# A nanobody interface with hydroxyacylglutathione hydrolase

The starting design is a 125-residue nanobody that meets its target, hydroxyacylglutathione hydrolase, through all three complementarity-determining regions (CDRs). Every structure and binding effect described here is computed, and none has been tested by experiment.

Target sequence: MRLTALPAFEDNYIWALVAADGRAVIVDPGQAEPVFAAAEREGFTPSAVLLTHHHADHIGGVAALQQRWPDLELFGPADERSPADARQVGQGERLTLLGMGFEVLEVPGHTRSHIAFVTDEHLFSGDTLFSLGCGRMFEGTAPQMFDSLQRLASLPGETLVCCGHEYTLANASFALHVDPTNAALQRRQQEAQAMRQAARPTLPISLKSELATNPFLRTSSSEIRAAAAARASCALSSDVDVFAELRRWKDEFRA

Starting nanobody: QVQLVESGGGSVQAGGSLRLSCAASGQTSNILTVGWFRQAPGKEREGVAALFRPADYTYYADSVKGRFTVSLDNAKNTVYLQMNSLKPEDTALYYCAASRGSADNFYDLEERGYWGQGTQVTVSA

Predicted complex (target, then binder):
């Protein structure tokens, strides 16, 4: 199995897992053309599509992919806004694709029906967990998103986070504003900057790295709790309250 | 390249209404966010209203919530700003902005956006 990140739009990633026999699993194809180009260039054939949520920049290429490859299997959340012919999958469901096991986790927050796909090596988190950040809560609440992030944070540290967007440097700006003395975070920002200067993706990234650096996974840190409390101008009594303040702060943050 | 052309500005009495239009042309496929900013004389440009298409999510400056509505006509590639209950402090040059990247807040849209040349709105007391 080989993992490839396919850029789409300005900052999306479509993920491709390619088996030795040339069949592939495609995650969140918001555009079809990057998949067509990669399939031709690398000689793979998509056999399945995994959808983390219904947003147009994650599902917009599905119809064209199905037209080109009519036998595609399609899997997505239980949401009427997802493609109608997708098999709806939910918490704890297991799939076998290309001889590899995928487990589905429900991770509401960014959308009310957002799911993630987990293999032994990879987490396809969509827009729930980013490097150094997390998704905005368009349809969820802070307790939901916090619980979802904690569920993802409980995965093995070696798990590689394959998220939906190239947001790492923008997220690093906020993260360093909140947690400026975090040496691991400083190193991650420097590494990501070098990667982007070389036109390379900053993803995938280990969950272990995110646990050490991502302020949305570090709400129990005394430094982060203090920064959030100062921002809120009041004491914050729970990790969920710290998370909520960080998300609100980031929504308004100017780098 | 994307080109944005605003129209519909003008003069109106306080309490009145105006509807601004922004026509998008050029490489408009995959525009993900459209919105409006304004700049009053002597002030910094500020976000007014925007629509993040992937989530069908609209967001507004506090000063205009409940009075202004942003909308999009996909067939015409045209974004609208309906401005009701206008106040003299709404007097400004109004700019249309659009982004092909995810811009679900005004700061990201401002940083990443393509811009129109603006249309003047003047609200008299």
């Amino acid at each position: 199995m080989r993992l490839t990140a396919l850029p789409a739009f300005e900052d999306n990633y479509i993920w491709a897992l390619v088996a030795a026999d040339g069949r592939a699993v495609i995650v969140d194809p918001g555009q079809a053309e990057p998949v067509f180009a990669a399939a031709e260039r690398e000689g793979f054939t998509p056999s399945a599509v995994l959808l983390t949520h219904h947003h147009a920049d994650h599902i917009g290429g599905v119809a064209a992919l199905q037209q080109r490859w009519p036998d595609l299997e399609l899997f997505g959340p239980a949401d009427e806004r997802s493609p109608a012919d997708a098999r709806q999958v939910g918490q704890g469901e297991r799939l076998t694709l290309l001889g590899m096991g995928f487990e589905v986790l429900e991770v509401p927050g960014h959308t009310r029906s957002h799911i993630a796909f987990v293999t032994d090596e990879h987490l396809f988190s969509g827009d729930t967990l980013f490097s150094l950040g997390c998704g905005r809560m368009f349809e969820g609440t802070a307790p939901q998103m916090f619980d979802s992030l904690q569920r993802l944070a409980s995965l093995p540290g070696e798990t590689l986070v394959c998220c939906g967007h190239e947001y790492t440097l923008a997220n690093a700006s906020f993260a360093l504003h909140v947690d400026p003395t975090n040496a691991a975070l400083q190193r991650r920002q420097q590494e990501a900057q070098a990667m982007r200067q070389a036109a390379r993706p900053t993803l995938p990234i280990s969950l272990k790295s995110e646990l050490a650096t991502n302020p949305f996974l570090r709400t129990s840190s005394s430094e982060i709790r203090a920064a959030a409390a100062a921002r809120a101008s009041c004491a914050l009594s729970s990790d969920v309250d710290v998370f909520a303040e960080l998300r609100r702060w980031k929504d308004e943050f100017r780098a | 390249q994307v080109q944005l052309v605003e129209s519909g500005g003008g003069s109106v009495q306080a309490g009145g209404s105006l509807r601004l239009s922004c026509a998008a042309s050029g490489q408009t496929s995959n525009i993900l966010t459209v919105g409006w900013f304004r700049q009053a004389p002597g002030k910094e440009r500020e976000g007014v209203a925007a629509l993040f298409r992937p989530a069908d999510y609209t967001y507004y400056a506090d000063s205009v919530k409940g009075r202004f509505t942003v909308s999009l006509d996909n067939a015409k590639n045209t974004v609208y700003l309906q401005m009701n209950s206008l106040k003299p402090e709404d007097t400004a040059l109004y700019y249309c902005a659009a982004s092909r990247g995810s811009a679900d807040n005004f700061y990201d849209l401002e940083e990443r956006g393509y811009w129109g040349q603006g249309t003047q709105v003047t609200v008299s007391a």

Numbering is sequential along each chain rather than following an antibody scheme, and all edits are in the binder.

In CDR1, N30 and L32 rest against target F9, and N30 hydrogen-bonds to target Q31. CDR2 residues F52, P54, A55 and Y57 cover a patch formed by the target's H55, D57, R136 and F138. From CDR3, R100 touches target E10, S102 hydrogen-bonds to target Y167 and Y107 lies against target R254. Salt bridges join binder D104 to target R136 and binder R112 to target D11.

## Where CDR2 and CDR3 meet the target

The first step, D104K, is predicted to be deleterious. The aspartate pairs with target R136, hydrogen-bonds to it through the backbone and also touches target F138. Lysine reverses the charge, which plausibly causes repulsion, but the variant cannot be placed reliably enough to read its contacts. The starting design is retained.

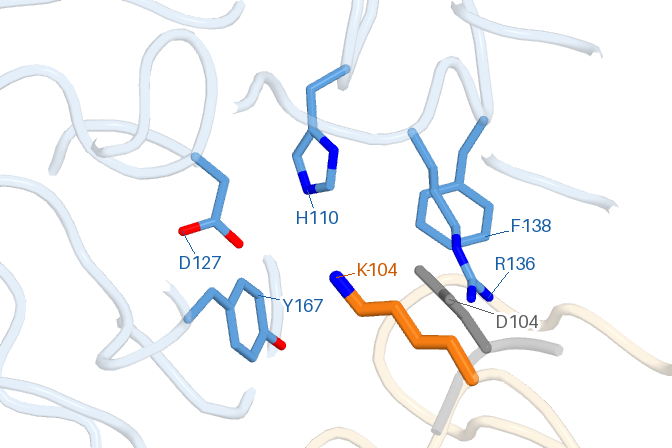
D104K is shown with target H110, D127, R136, F138 and Y167, with the old side chain gray, the new one orange and target residues blue, as in all close-ups. In every panel, a dashed line is a polar contact in that particular model; some don't hold up in repeat predictions, and the text doesn't count them.

P54A+S102G is predicted to be strongly beneficial and becomes the best design so far. The proline lies against target H55 and D57. Alanine keeps the D57 contact and adds a backbone-to-backbone hydrogen bond with target A56, perhaps using the amide hydrogen that proline lacks. G102 exchanges the serine's bond to target Y167 for a backbone bond to target D11.

Elsewhere, binder D104 moves its salt bridge from target R136 to R247, and framework residues E44 and R45 engage target R254. The smaller residues may let the loops settle differently, although neither edit can be credited alone.

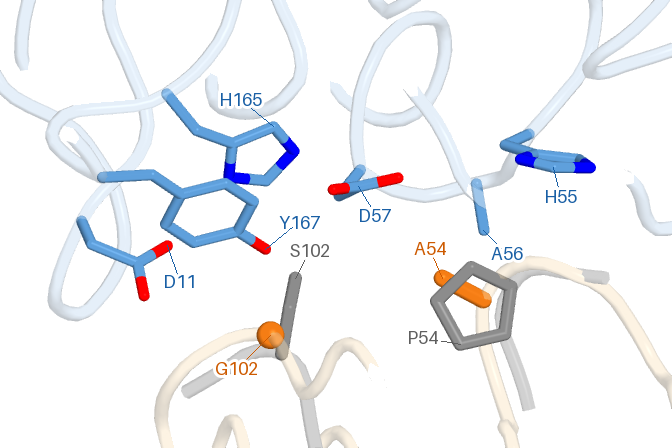
P54A+S102G is shown with target D11, H55, A56, D57, H165 and Y167.

## CDR2 against target R136 and F138

For F52I, the predicted effect is strongly deleterious. The phenylalanine now spans target R136 and F138, whereas isoleucine reaches only F138. The framework links to target R254 and the bridge from binder D104 to target R247 also disappear. A branched aliphatic group seems a poor substitute for a flat ring here, and F52 stays.

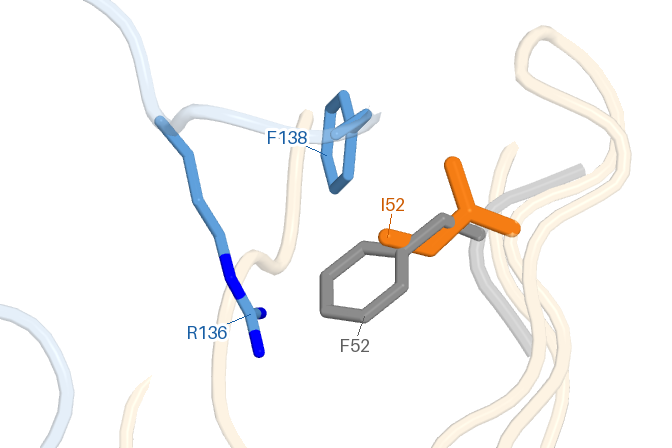
F52I is shown with target R136 and F138.

At the same position, F52W is predicted to be beneficial and is carried forward. Tryptophan preserves both contacts, and binder A54 gains packing against target A56. Together, the two substitutions suggest a preference for a broad aromatic face, which can lie against both an arginine and another ring.

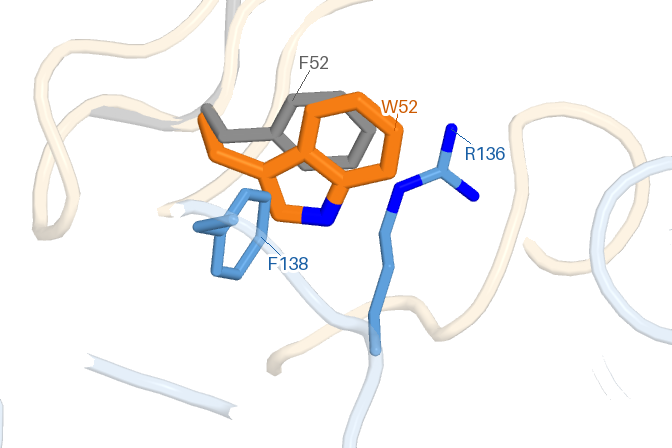
F52W is shown with target R136 and F138.

## The acidic loop at target E10 and D11

R100G is predicted to be neutral, so the arginine remains. Its packing and salt bridge with target E10 vanish, as does the contact between binder N30 and target F9. However, the backbone-to-backbone bond with E10 survives, and the binder backbone makes new bonds to target E10 and Y167. These may compensate for the missing side chain.

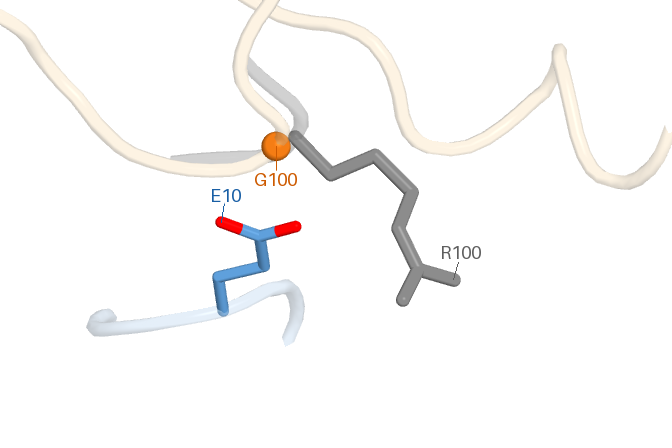
R100G is shown with target E10.

One residue along, G101I is predicted to be deleterious and is not kept. Glycine only grazes target E10 and D11, while isoleucine packs against both. Yet binder R100 loses its backbone-to-backbone bond with E10, and binder G102 loses its bond to D11. Hydrophobic bulk beside these carboxylates apparently fails to repay the disrupted hydrogen bonding.

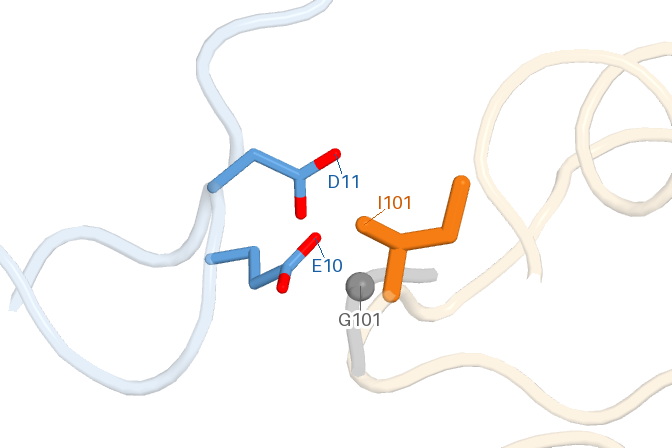
G101I is shown with target E10 and D11.

The pair L32A+G101I is predicted to be strongly deleterious and is also set aside. Leucine contacts target F9 and D57, but alanine holds neither, and I101 now scarcely reaches target E10 and D11. Hydrogen bonds from binder N30, R45 and R100 are lost as well. Because the pair fares worse than G101I alone, the leucine's hydrophobic packing probably matters.

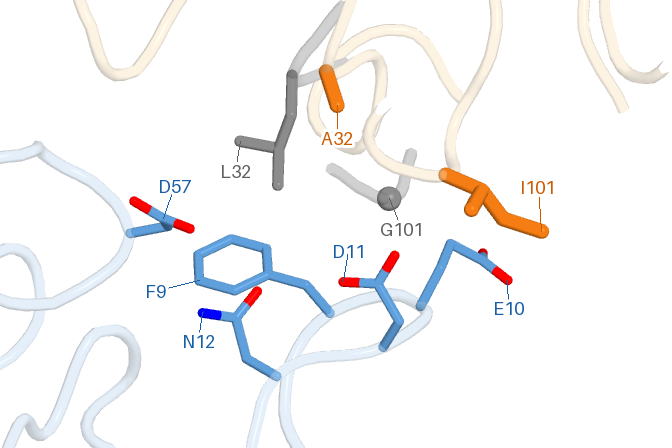
L32A+G101I is shown with target F9, E10, D11, N12 and D57.

## CDR2 beside target H55

A55E has a strongly deleterious predicted effect, leaving the best design so far unchanged. Like alanine, glutamate sits against target H55 and F138, but it brings a negative charge close to target D57. Repulsion is the likely cause, perhaps compounded by the cost of shielding a carboxylate from water.

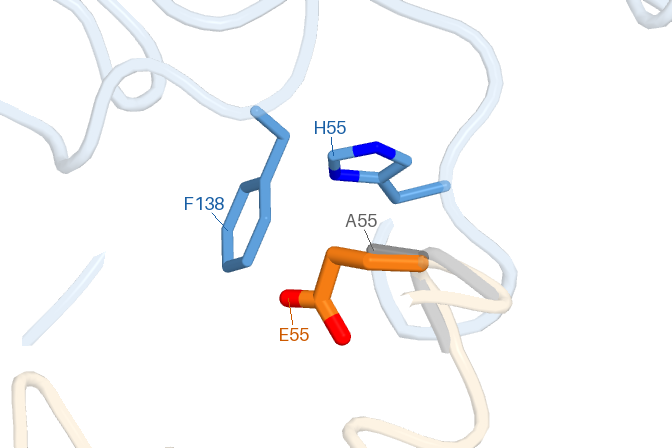
A55E is shown with target H55 and F138.

## CDR3 and the helix bearing target R247 and K250

D104N is predicted to be strongly deleterious. By this stage the aspartate forms salt bridges with target R247 and K250, despite the nearby negative charge of target D251. Asparagine keeps the backbone bond to target R136 but loses the bridges, and contacts from binder R45, A54 and R100 also drop away. Since the two side chains are similar in shape, charge appears decisive. D104 is retained.

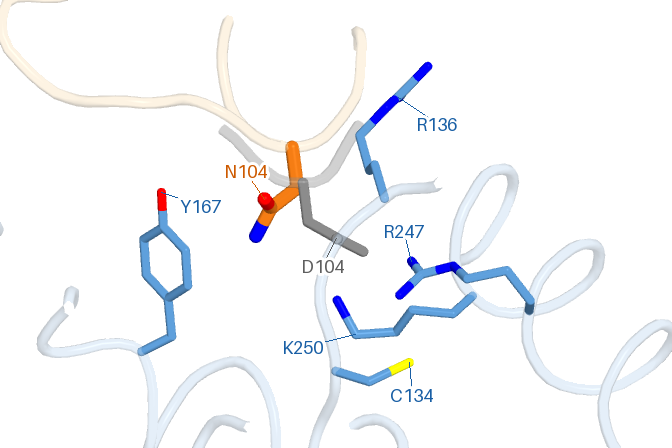
D104N is shown with target C134, R136, Y167, R247 and K250.

Likewise, D104T is predicted to be strongly deleterious and is discarded. Threonine rests against target Y167 but makes neither the salt bridges nor the backbone bond to target R136. Lysine, asparagine and threonine all remove the negative charge, which points to a need for a carboxylate in this basic region.

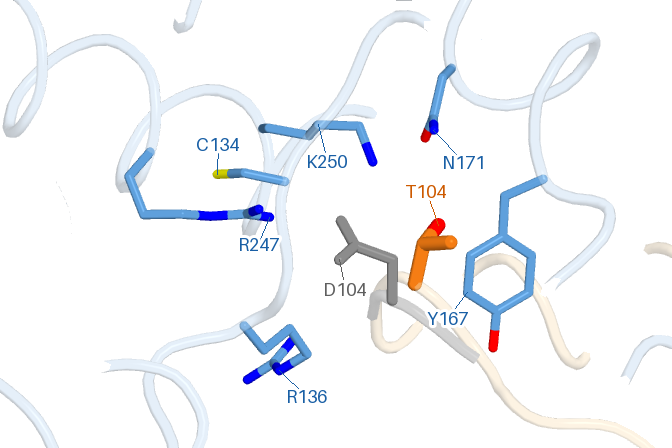
D104T is shown with target C134, R136, Y167, N171, R247 and K250.

R100K+N105R is predicted to be strongly deleterious too, and neither edit is adopted. Beforehand, R100 pairs with target E10, while N105 touches target D251 and hydrogen-bonds to the backbone of target K250, D251 and F253. The variant has no dependable modeled placement. The earlier tolerance of R100G casts suspicion on N105R, whose long side chain may not fit where the compact amide does, but this step cannot separate the edits.

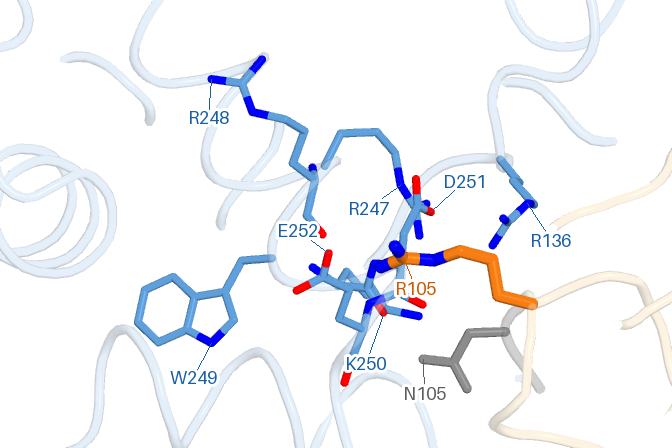
N105R is shown laid onto the earlier design's pose, with target R136, R247, R248, W249, K250, D251 and E252.

## CDR3 around target Y167

With A103L the predicted effect is beneficial, and the variant becomes the best design so far. Alanine makes only marginal contact with target Y167, whereas L103 hydrogen-bonds to it through the backbone. Binder D104 gains packing on Y167 and a bond to the backbone of target R136, and binder Y107 reaches target E252. Binder L32 lets go of target D57, and binder E44 of target R254. Leucine may help by repositioning the loop, since its side chain gains no clear contact.

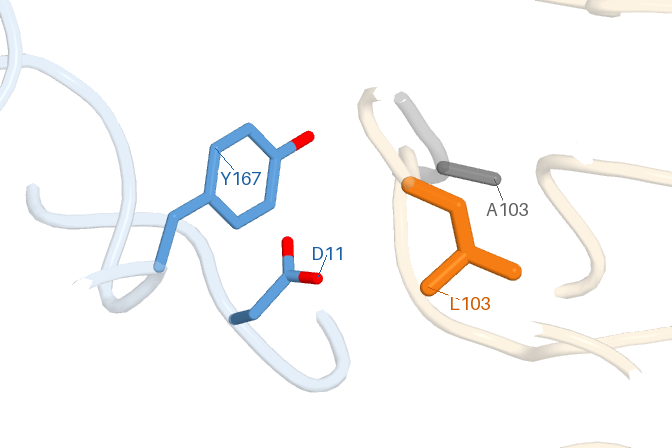
A103L is shown with target D11 and Y167.

S99T+G102T is predicted to be neutral and is not carried forward. Position 99 loses its hydrogen bond to target E10. T102 gives up the glycine's bond to target D11, but bonds to target D57 and Y167 and touches target H165. Backbone bonds from binder R100 and L103 are also lost. Gains and losses seem to balance, though each edit's share is unknown.

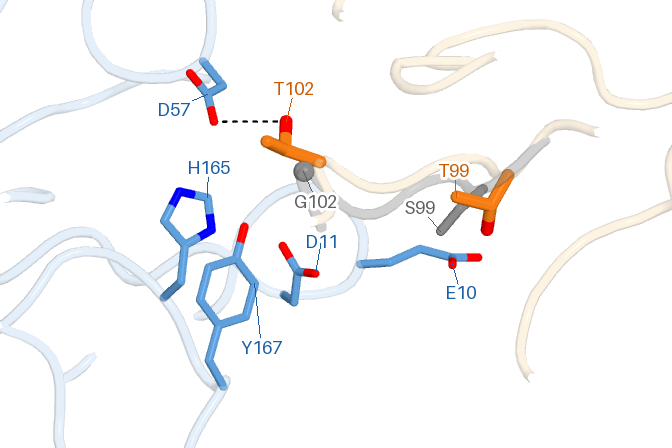
S99T+G102T is shown with target E10, D11, D57, H165 and Y167.

## The target's C-terminal end

Y107F is predicted to be strongly deleterious, so tyrosine stays. It lies against target E252 and R254, whereas phenylalanine keeps no stable contact. The whole binder shifts, and binder R45 separates from target R254. The hydroxyl may suit these charged neighbors, but no hydrogen bond from it is seen, so the contacts do not fully explain the loss.

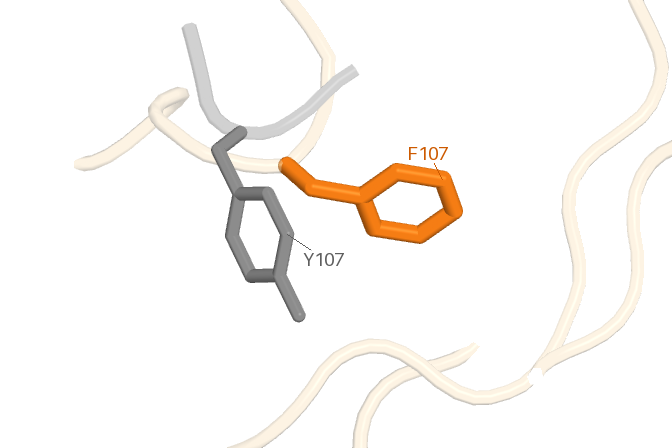
Y107F is shown with the old binder laid onto the new pose, where no target residue is near enough to draw.

## The resulting design and the target's preferences

The best design overall carries F52W+P54A+S102G+A103L. It is predicted to bind far better than the starting nanobody, and its interface is modeled with confidence.

Final nanobody: QVQLVESGGGSVQAGGSLRLSCAASGQTSNILTVGWFRQAPGKEREGVAALWRAADYTYYADSVKGRFTVSLDNAKNTVYLQMNSLKPEDTALYYCAASRGGLDNFYDLEERGYWGQGTQVTVSA

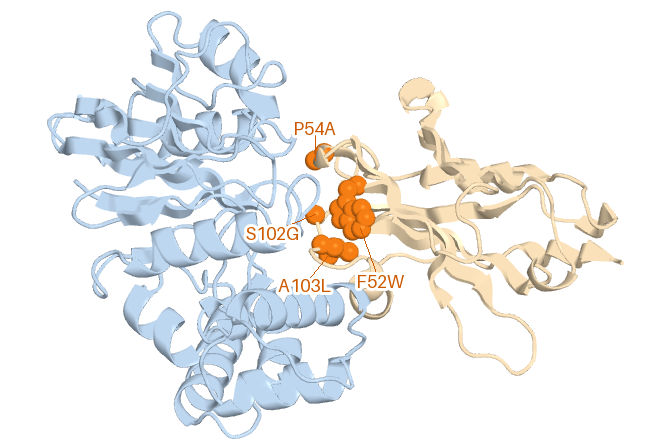
The final complex is shown with the target pale blue, the binder pale orange and side chains that differ from the start as orange spheres.

The predictions favor a broad aromatic at binder position 52, against target R136 and F138, and aspartate at 104, facing target R247 and K250. They support tyrosine at 107, leucine at 103, a small uncharged residue at 55 and, less directly, leucine at 32 and asparagine at 105. A54 and G102 are favored as a pair, although threonine at 102 is tolerated alongside S99T.

Along target E10 and D11, the models favor preserving backbone hydrogen bonds, with glycine at binder position 101, while the side chain at 100 appears dispensable. They disfavor removing the charge at 104, the ring at 52 or the hydroxyl at 107, as well as adding branched bulk at 101 or placing an acid at 55 beside target D57.